Q: The target is a pentapeptide repeat-containing protein from Magnetospirillum: MFEYQEDATLRINPPLVCLLTMLATSAWANDKENVNPSCQLVPEANCGWAELRKLKAPGIDLHDGQFMATRLDEAELAGANMSGSHLQLTNFYKANLRGVDFSQSHMHAVNLIGANLEGANLEGVNLLDANLSGANLKGAKIDRALWTAANLSGATWVDGRVCAQGSKGECR

The starting design is a 75-residue minibinder: SNKQMEILMKFFSKVLDYVEKNKPDDEEMSKELEKLLDEFQEEEGVTPEEFKEHFQKEMHNLELNKLISKVMRAL

How does it sit?

A: The structures and outcomes here are all computed predictions, with nothing measured. Binder residues Phe11, Phe12, Leu33, Phe51 and Phe55 gather around a hydrophobic target helix running from Pro15 to Ala24. The binder's fourth helix bridges that helix and the neighboring loops, where its Asn65, Ser69 and Arg73 hydrogen-bond to target Trp49, Gln66 and His86, respectively.

Q: What does M72F do?

A: Predicted affinity rises, and this candidate becomes the working design. In helix 4, methionine touches target Leu16, Gln88, Leu89 and His108. Phenylalanine gives up a backbone hydrogen bond to His108 but keeps those neighbors and adds Val17, Leu20 and Met68. The ring probably fills this largely hydrophobic hollow more completely.

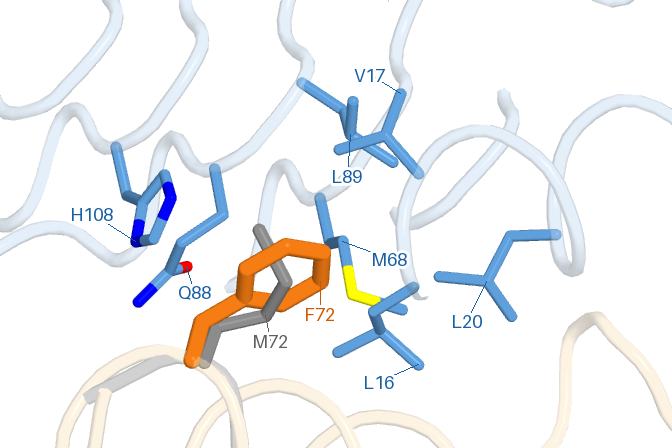
M72F among target Leu16, Val17, Leu20 and Met68, with the old side chain gray, the new one orange and target residues blue. Here and below, any dashes link polar atoms that lie close in one sampled model; the text goes by what most predictions agree on, which may be fewer bonds.

Q: And H60K?

A: The calculation strongly disfavors it. Binder His60, in the loop before helix 4, rests against target Asn36 and Pro37. With lysine, the binder cannot be placed reliably, so trouble from the positive charge is only a guess.

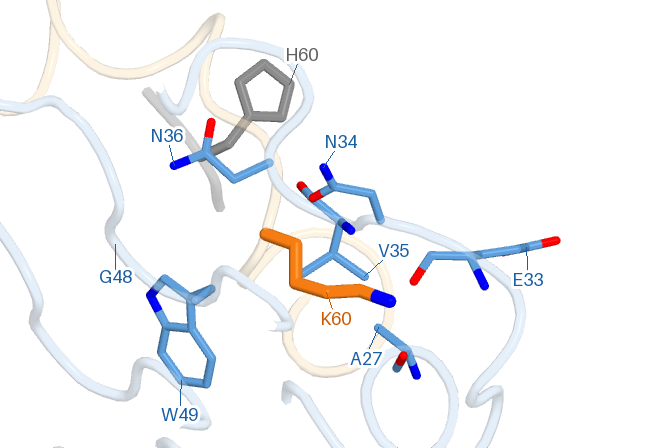
H60K laid onto the earlier pose, near target Val35, Asn36 and Trp49.

Q: What about F72L with R73D?

A: Predicted affinity falls. Leucine regains the backbone bond to target His108 but loses Val17. Aspartate replaces arginine's packing against target His106 with hydrogen bonds to Gln88 and His106. A less well filled hollow could be responsible, though the two mutations aren't separated.

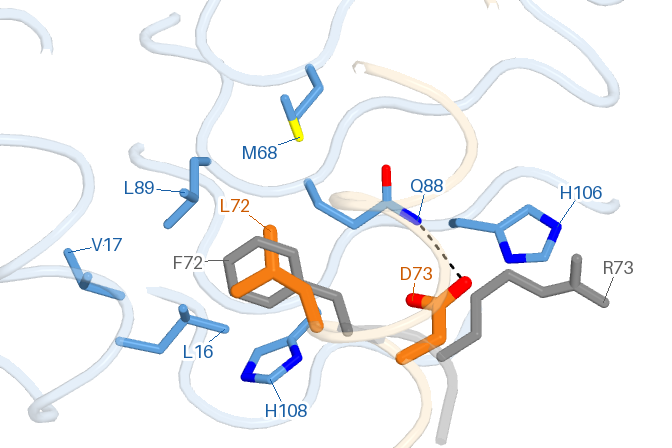
F72L and R73D beside target Val17, Gln88, His106 and His108.

Q: How does R73E fare alone?

A: Predicted affinity is essentially unchanged, so the working design keeps arginine. Glutamate stays against target His106 and adds hydrogen bonds to His86 and Gln88. Those bonds may only repay the cost of pulling a charged group away from water.

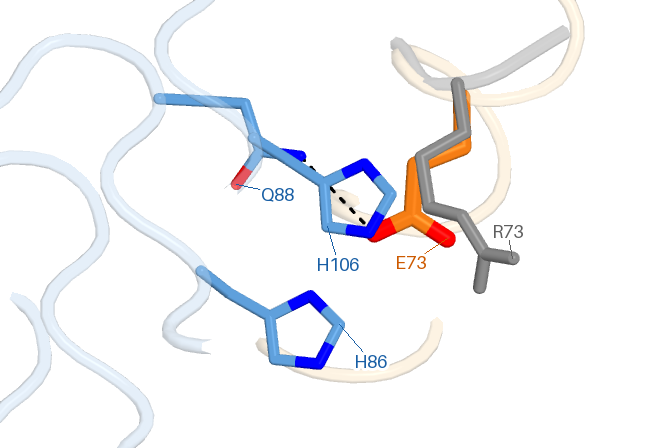
R73E with target His86, Gln88 and His106.

Q: What happens with S69N?

A: It is heavily disfavored by the calculation. In the working design, Ser69 on helix 4 hydrogen-bonds to target Gln66 and Gln88. Asparagine may be too bulky for a spot that suits a small hydroxyl, but there is no trustworthy pose to check this against.

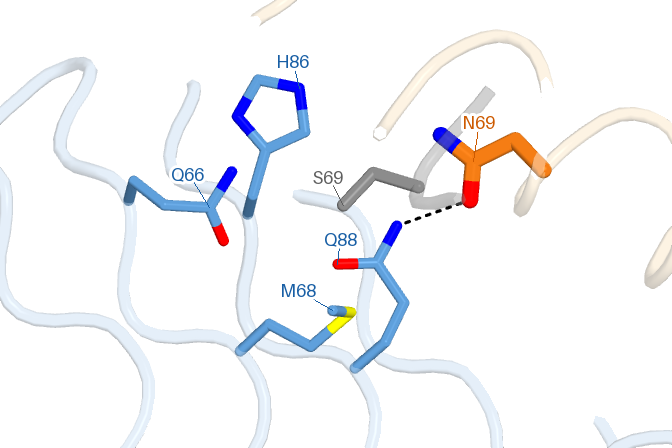
S69N near target Gln66, Met68, His86 and Gln88.

Q: Suppose S30N and Q56V come together?

A: The modelled interface deteriorates. Binder position 30 touches target Pro15 either way. On helix 3, Gln56 hydrogen-bonds to target Ser26 and the Leu23 backbone, whereas valine only grazes that stretch. Its lack of a polar group is a plausible cause, although S30N may contribute.

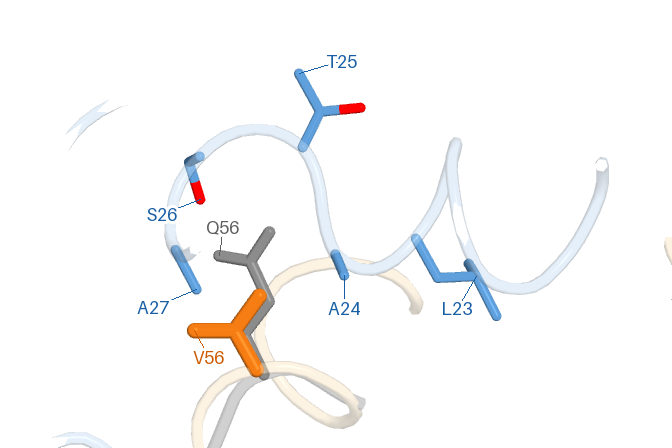
Q56V beside target Leu23, Ser26 and Ala27.

Q: What is the effect of D26S?

A: Predicted affinity falls. Asp26, in binder helix 2, lies against target Pro15, which serine hardly reaches. The shorter side chain seems to leave the start of the target helix less covered.

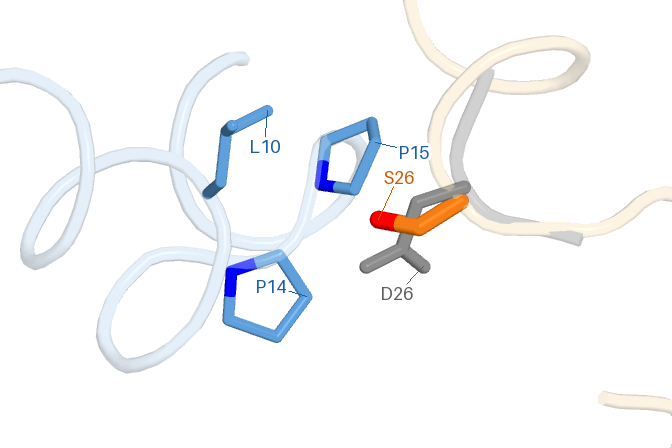
D26S near target Leu10, Pro14 and Pro15.

Q: And D26L paired with L62S?

A: This candidate is strongly disfavored by the calculation. It replaces both the aspartate against target Pro15 and the helix 4 leucine against target Asn46 and Gln66. No dependable binding arrangement emerges, so the new contacts are unknown and neither mutation can be singled out.

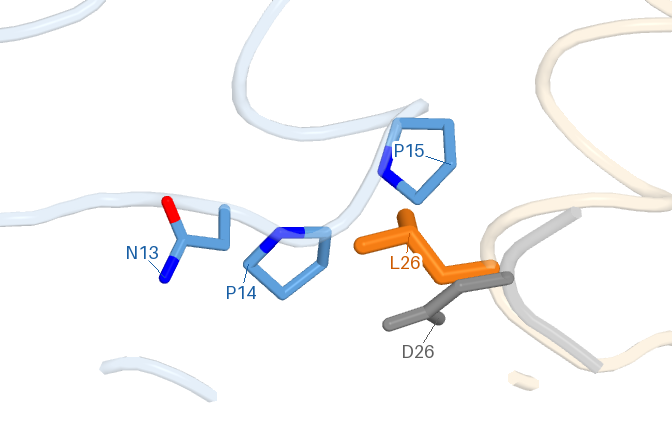
D26L laid onto the earlier pose, near target Asn13, Pro14 and Pro15.

Q: What comes of P48F with R73E?

A: The modelled interface improves, and both mutations join the working design. Pro48 in binder helix 3 has no lasting target contact, while phenylalanine reaches target Met1, Met22 and Leu23. Glutamate again bonds to target His86 and Gln88. Since R73E alone is neutral, the added hydrophobic packing probably supplies the gain.

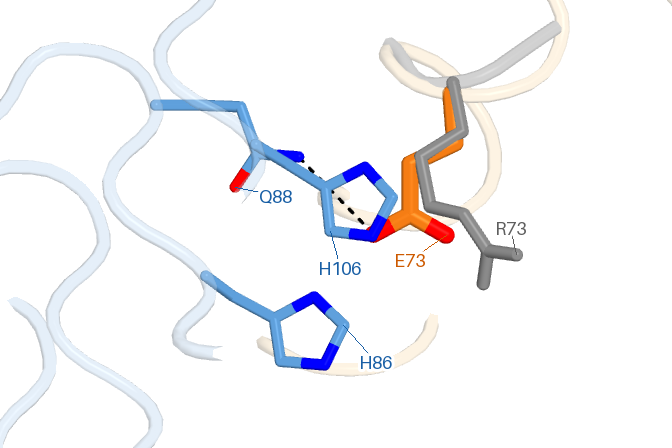
R73E facing target His86, Gln88 and His106.

Q: How about Q56L?

A: Predicted affinity falls. Glutamine touches target Ala27 and hydrogen-bonds to Ser26 and the Leu23 backbone; leucine merely meets Ala24. Consistent with the valine candidate, this suggests that the end of the target helix prefers a polar partner.

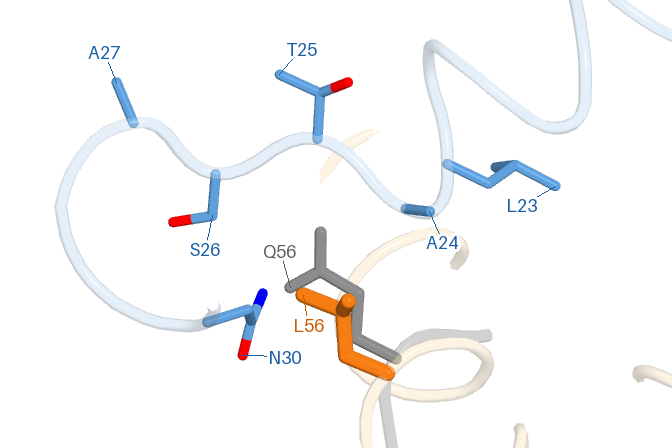
Q56L alongside target Leu23, Ala24, Ser26 and Ala27.

Q: What does L37F change?

A: The modelled interface deteriorates. Leu37 on binder helix 2 leans on target Phe2, but phenylalanine finds no consistent partner. The rigid ring presumably fits poorly where leucine does well.

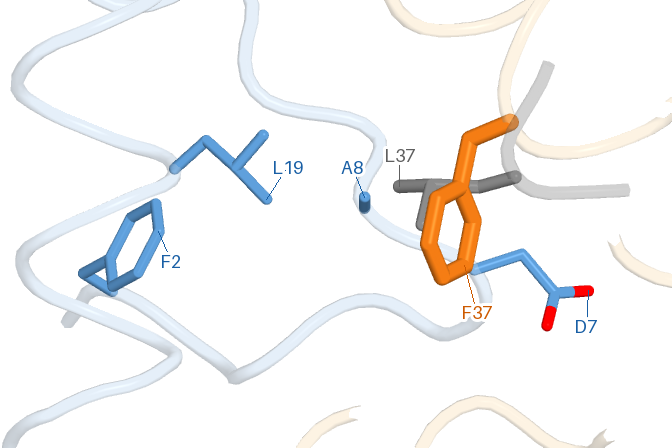
L37F near target Phe2 and Leu19.

Q: And I68A with E73D?

A: The calculation disfavors the pair. On helix 4, isoleucine spans target Leu20 and Met68, while alanine reaches only Met68. Aspartate keeps the hydrogen bond to target Gln88 but trades the one to His86 for one to His106. Either loss of reach could matter.

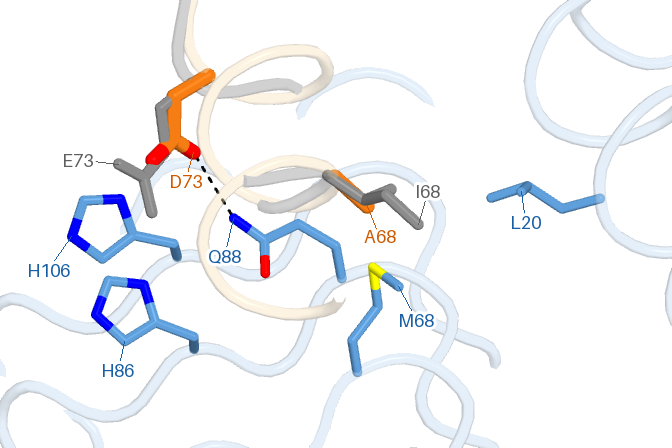
I68A and E73D with target Leu20, Met68, His86, Gln88 and His106.

Q: Where does H60I leave things?

A: Predicted affinity stays about level, and histidine is retained. Isoleucine keeps the contact with target Asn36 and adds Val35, to no clear benefit. This loop position apparently accepts a neutral, hydrophobic replacement far more readily than lysine.

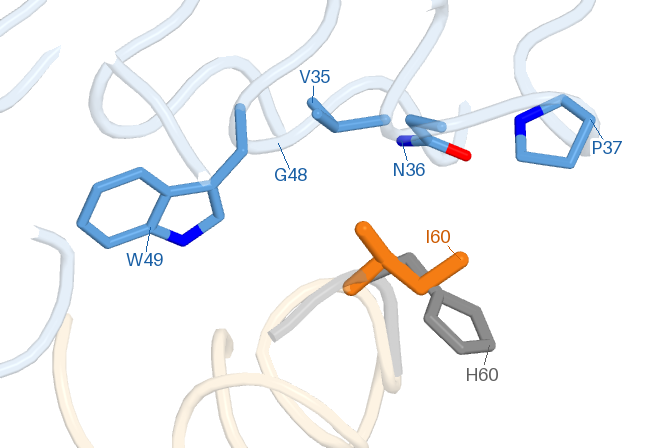
H60I beside target Val35 and Asn36.

Q: What about E34A plus E73W?

A: Predicted affinity falls sharply. Glu34 in binder helix 2 hydrogen-bonds to the backbone of target Met1 and Phe2, and alanine loses that hold. Tryptophan lies against target His86 and His106 without glutamate's bonds to His86 and Gln88. Polar anchors vanish at two sites, and their shares of the loss are unknown.

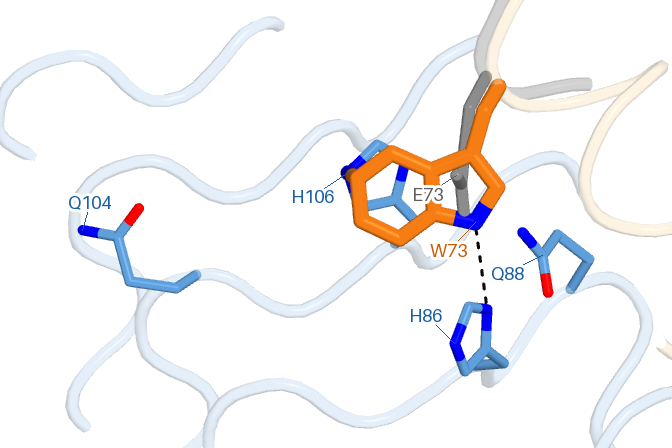
E73W among target His86, Gln88 and His106.

Q: How do F40V and L62N do together?

A: The calculation favors them, and both enter the working design. Binder position 40, in helix 2, has no persistent target contact before or after. Asparagine at 62 keeps target Asn46 but loses Gln66, and binder Gln56 loses its bond to target Ser26. These contacts don't explain the gain.

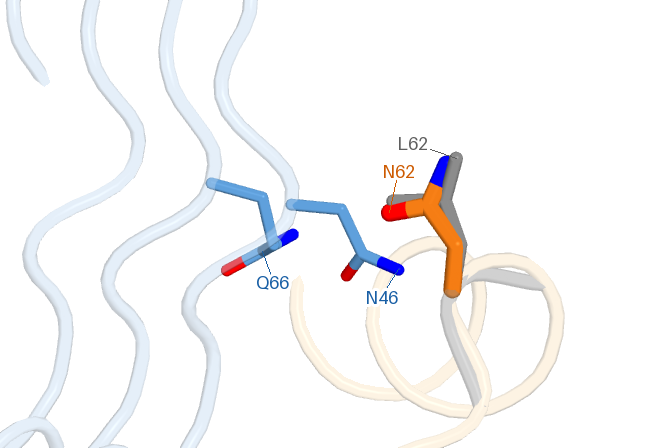
L62N next to target Asn46 and Gln66.

Q: What follows from N65Q?

A: The modelled interface deteriorates. Asparagine hydrogen-bonds to target Trp49 and touches Gln66 and Met68. Glutamine keeps Gln66 but bonds to the Gly48 backbone instead. Binder Ser69 and Glu73 also lose their bonds to target Gln88, suggesting that the extra length disturbs the seating of helix 4.

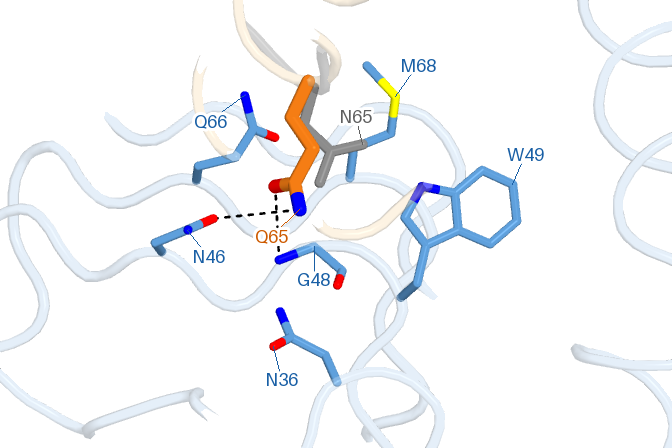
N65Q near target Gly48, Trp49, Gln66 and Met68.

Q: And K3E with L33F?

A: Predicted affinity falls steeply. Binder position 3 stays out of regular contact. In helix 2, Leu33 meets target Phe2, Pro15 and Leu19, whereas phenylalanine meets Pro15 and Leu16. Binder Asp26 also loses its packing with target Tyr4, and binder Ser30 with target Pro15. The ring may displace helix 2, though the charge reversal could contribute.

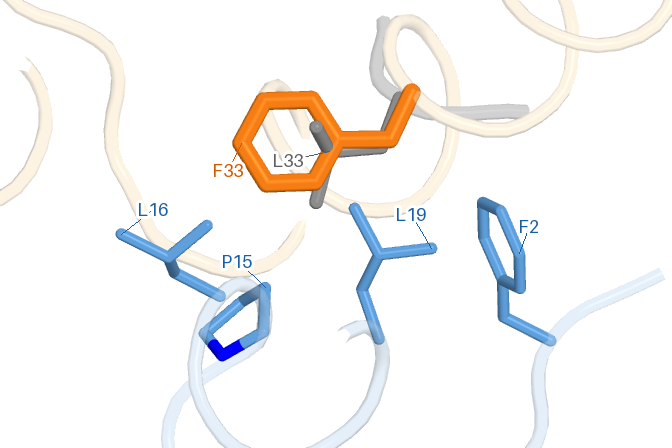
L33F among target Phe2, Pro15, Leu16 and Leu19.

Q: What about F12V with E73Q?

A: The modelled interface deteriorates greatly. Phe12 in binder helix 1 covers target Leu20, which valine fails to hold. Glutamine retains target His86 and His106 but drops the hydrogen bond to Gln88. Both lost packing and lost bonding may count.

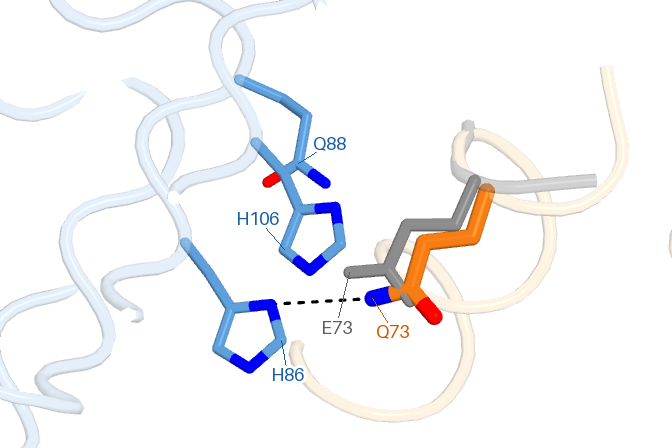
E73Q with target His86, Gln88 and His106.

Q: Which candidate ranks highest overall?

A: The one carrying F40V, P48F, L62N, M72F and R73E, with predicted affinity far above the start and a confidently modelled interface: SNKQMEILMKFFSKVLDYVEKNKPDDEEMSKELEKLLDEVQEEEGVTFEEFKEHFQKEMHNNELNKLISKVFEAL

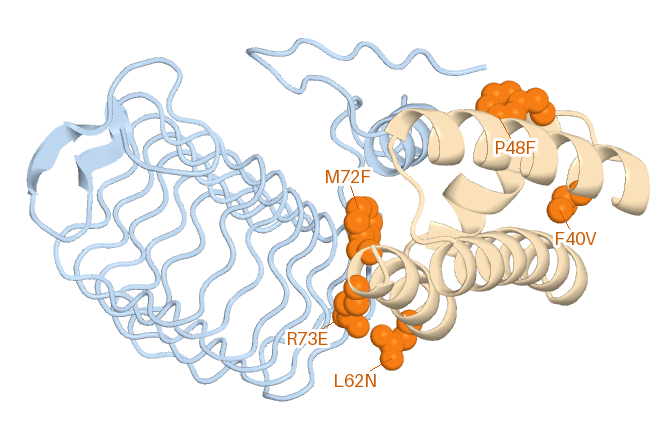
The whole complex, with the target pale blue, the binder pale orange and side chains that differ from the start as orange spheres.

Q: What does this target want from a binder?

A: The predictions favor hydrophobic cover for its helix, with aromatic rings at binder positions 72 and 48, leucine at 37 and, judging from paired mutations, Phe12, Leu33 and Ile68. Around that core they favor polar binder residues of suitable reach: Asp26, Gln56, Asn65, Ser69 and probably Glu34. Position 73 takes glutamate or arginine, and 60 takes histidine or isoleucine. Val40 and Asn62 are supported only as a pair.

The predictions argue against lengthening the side chains at 65 or 69, shortening the one at 26, making 56 hydrophobic, or placing lysine at 60 or phenylalanine at 37. Added bulk appears useful where it reaches more hydrophobic surface while preserving the packing already there.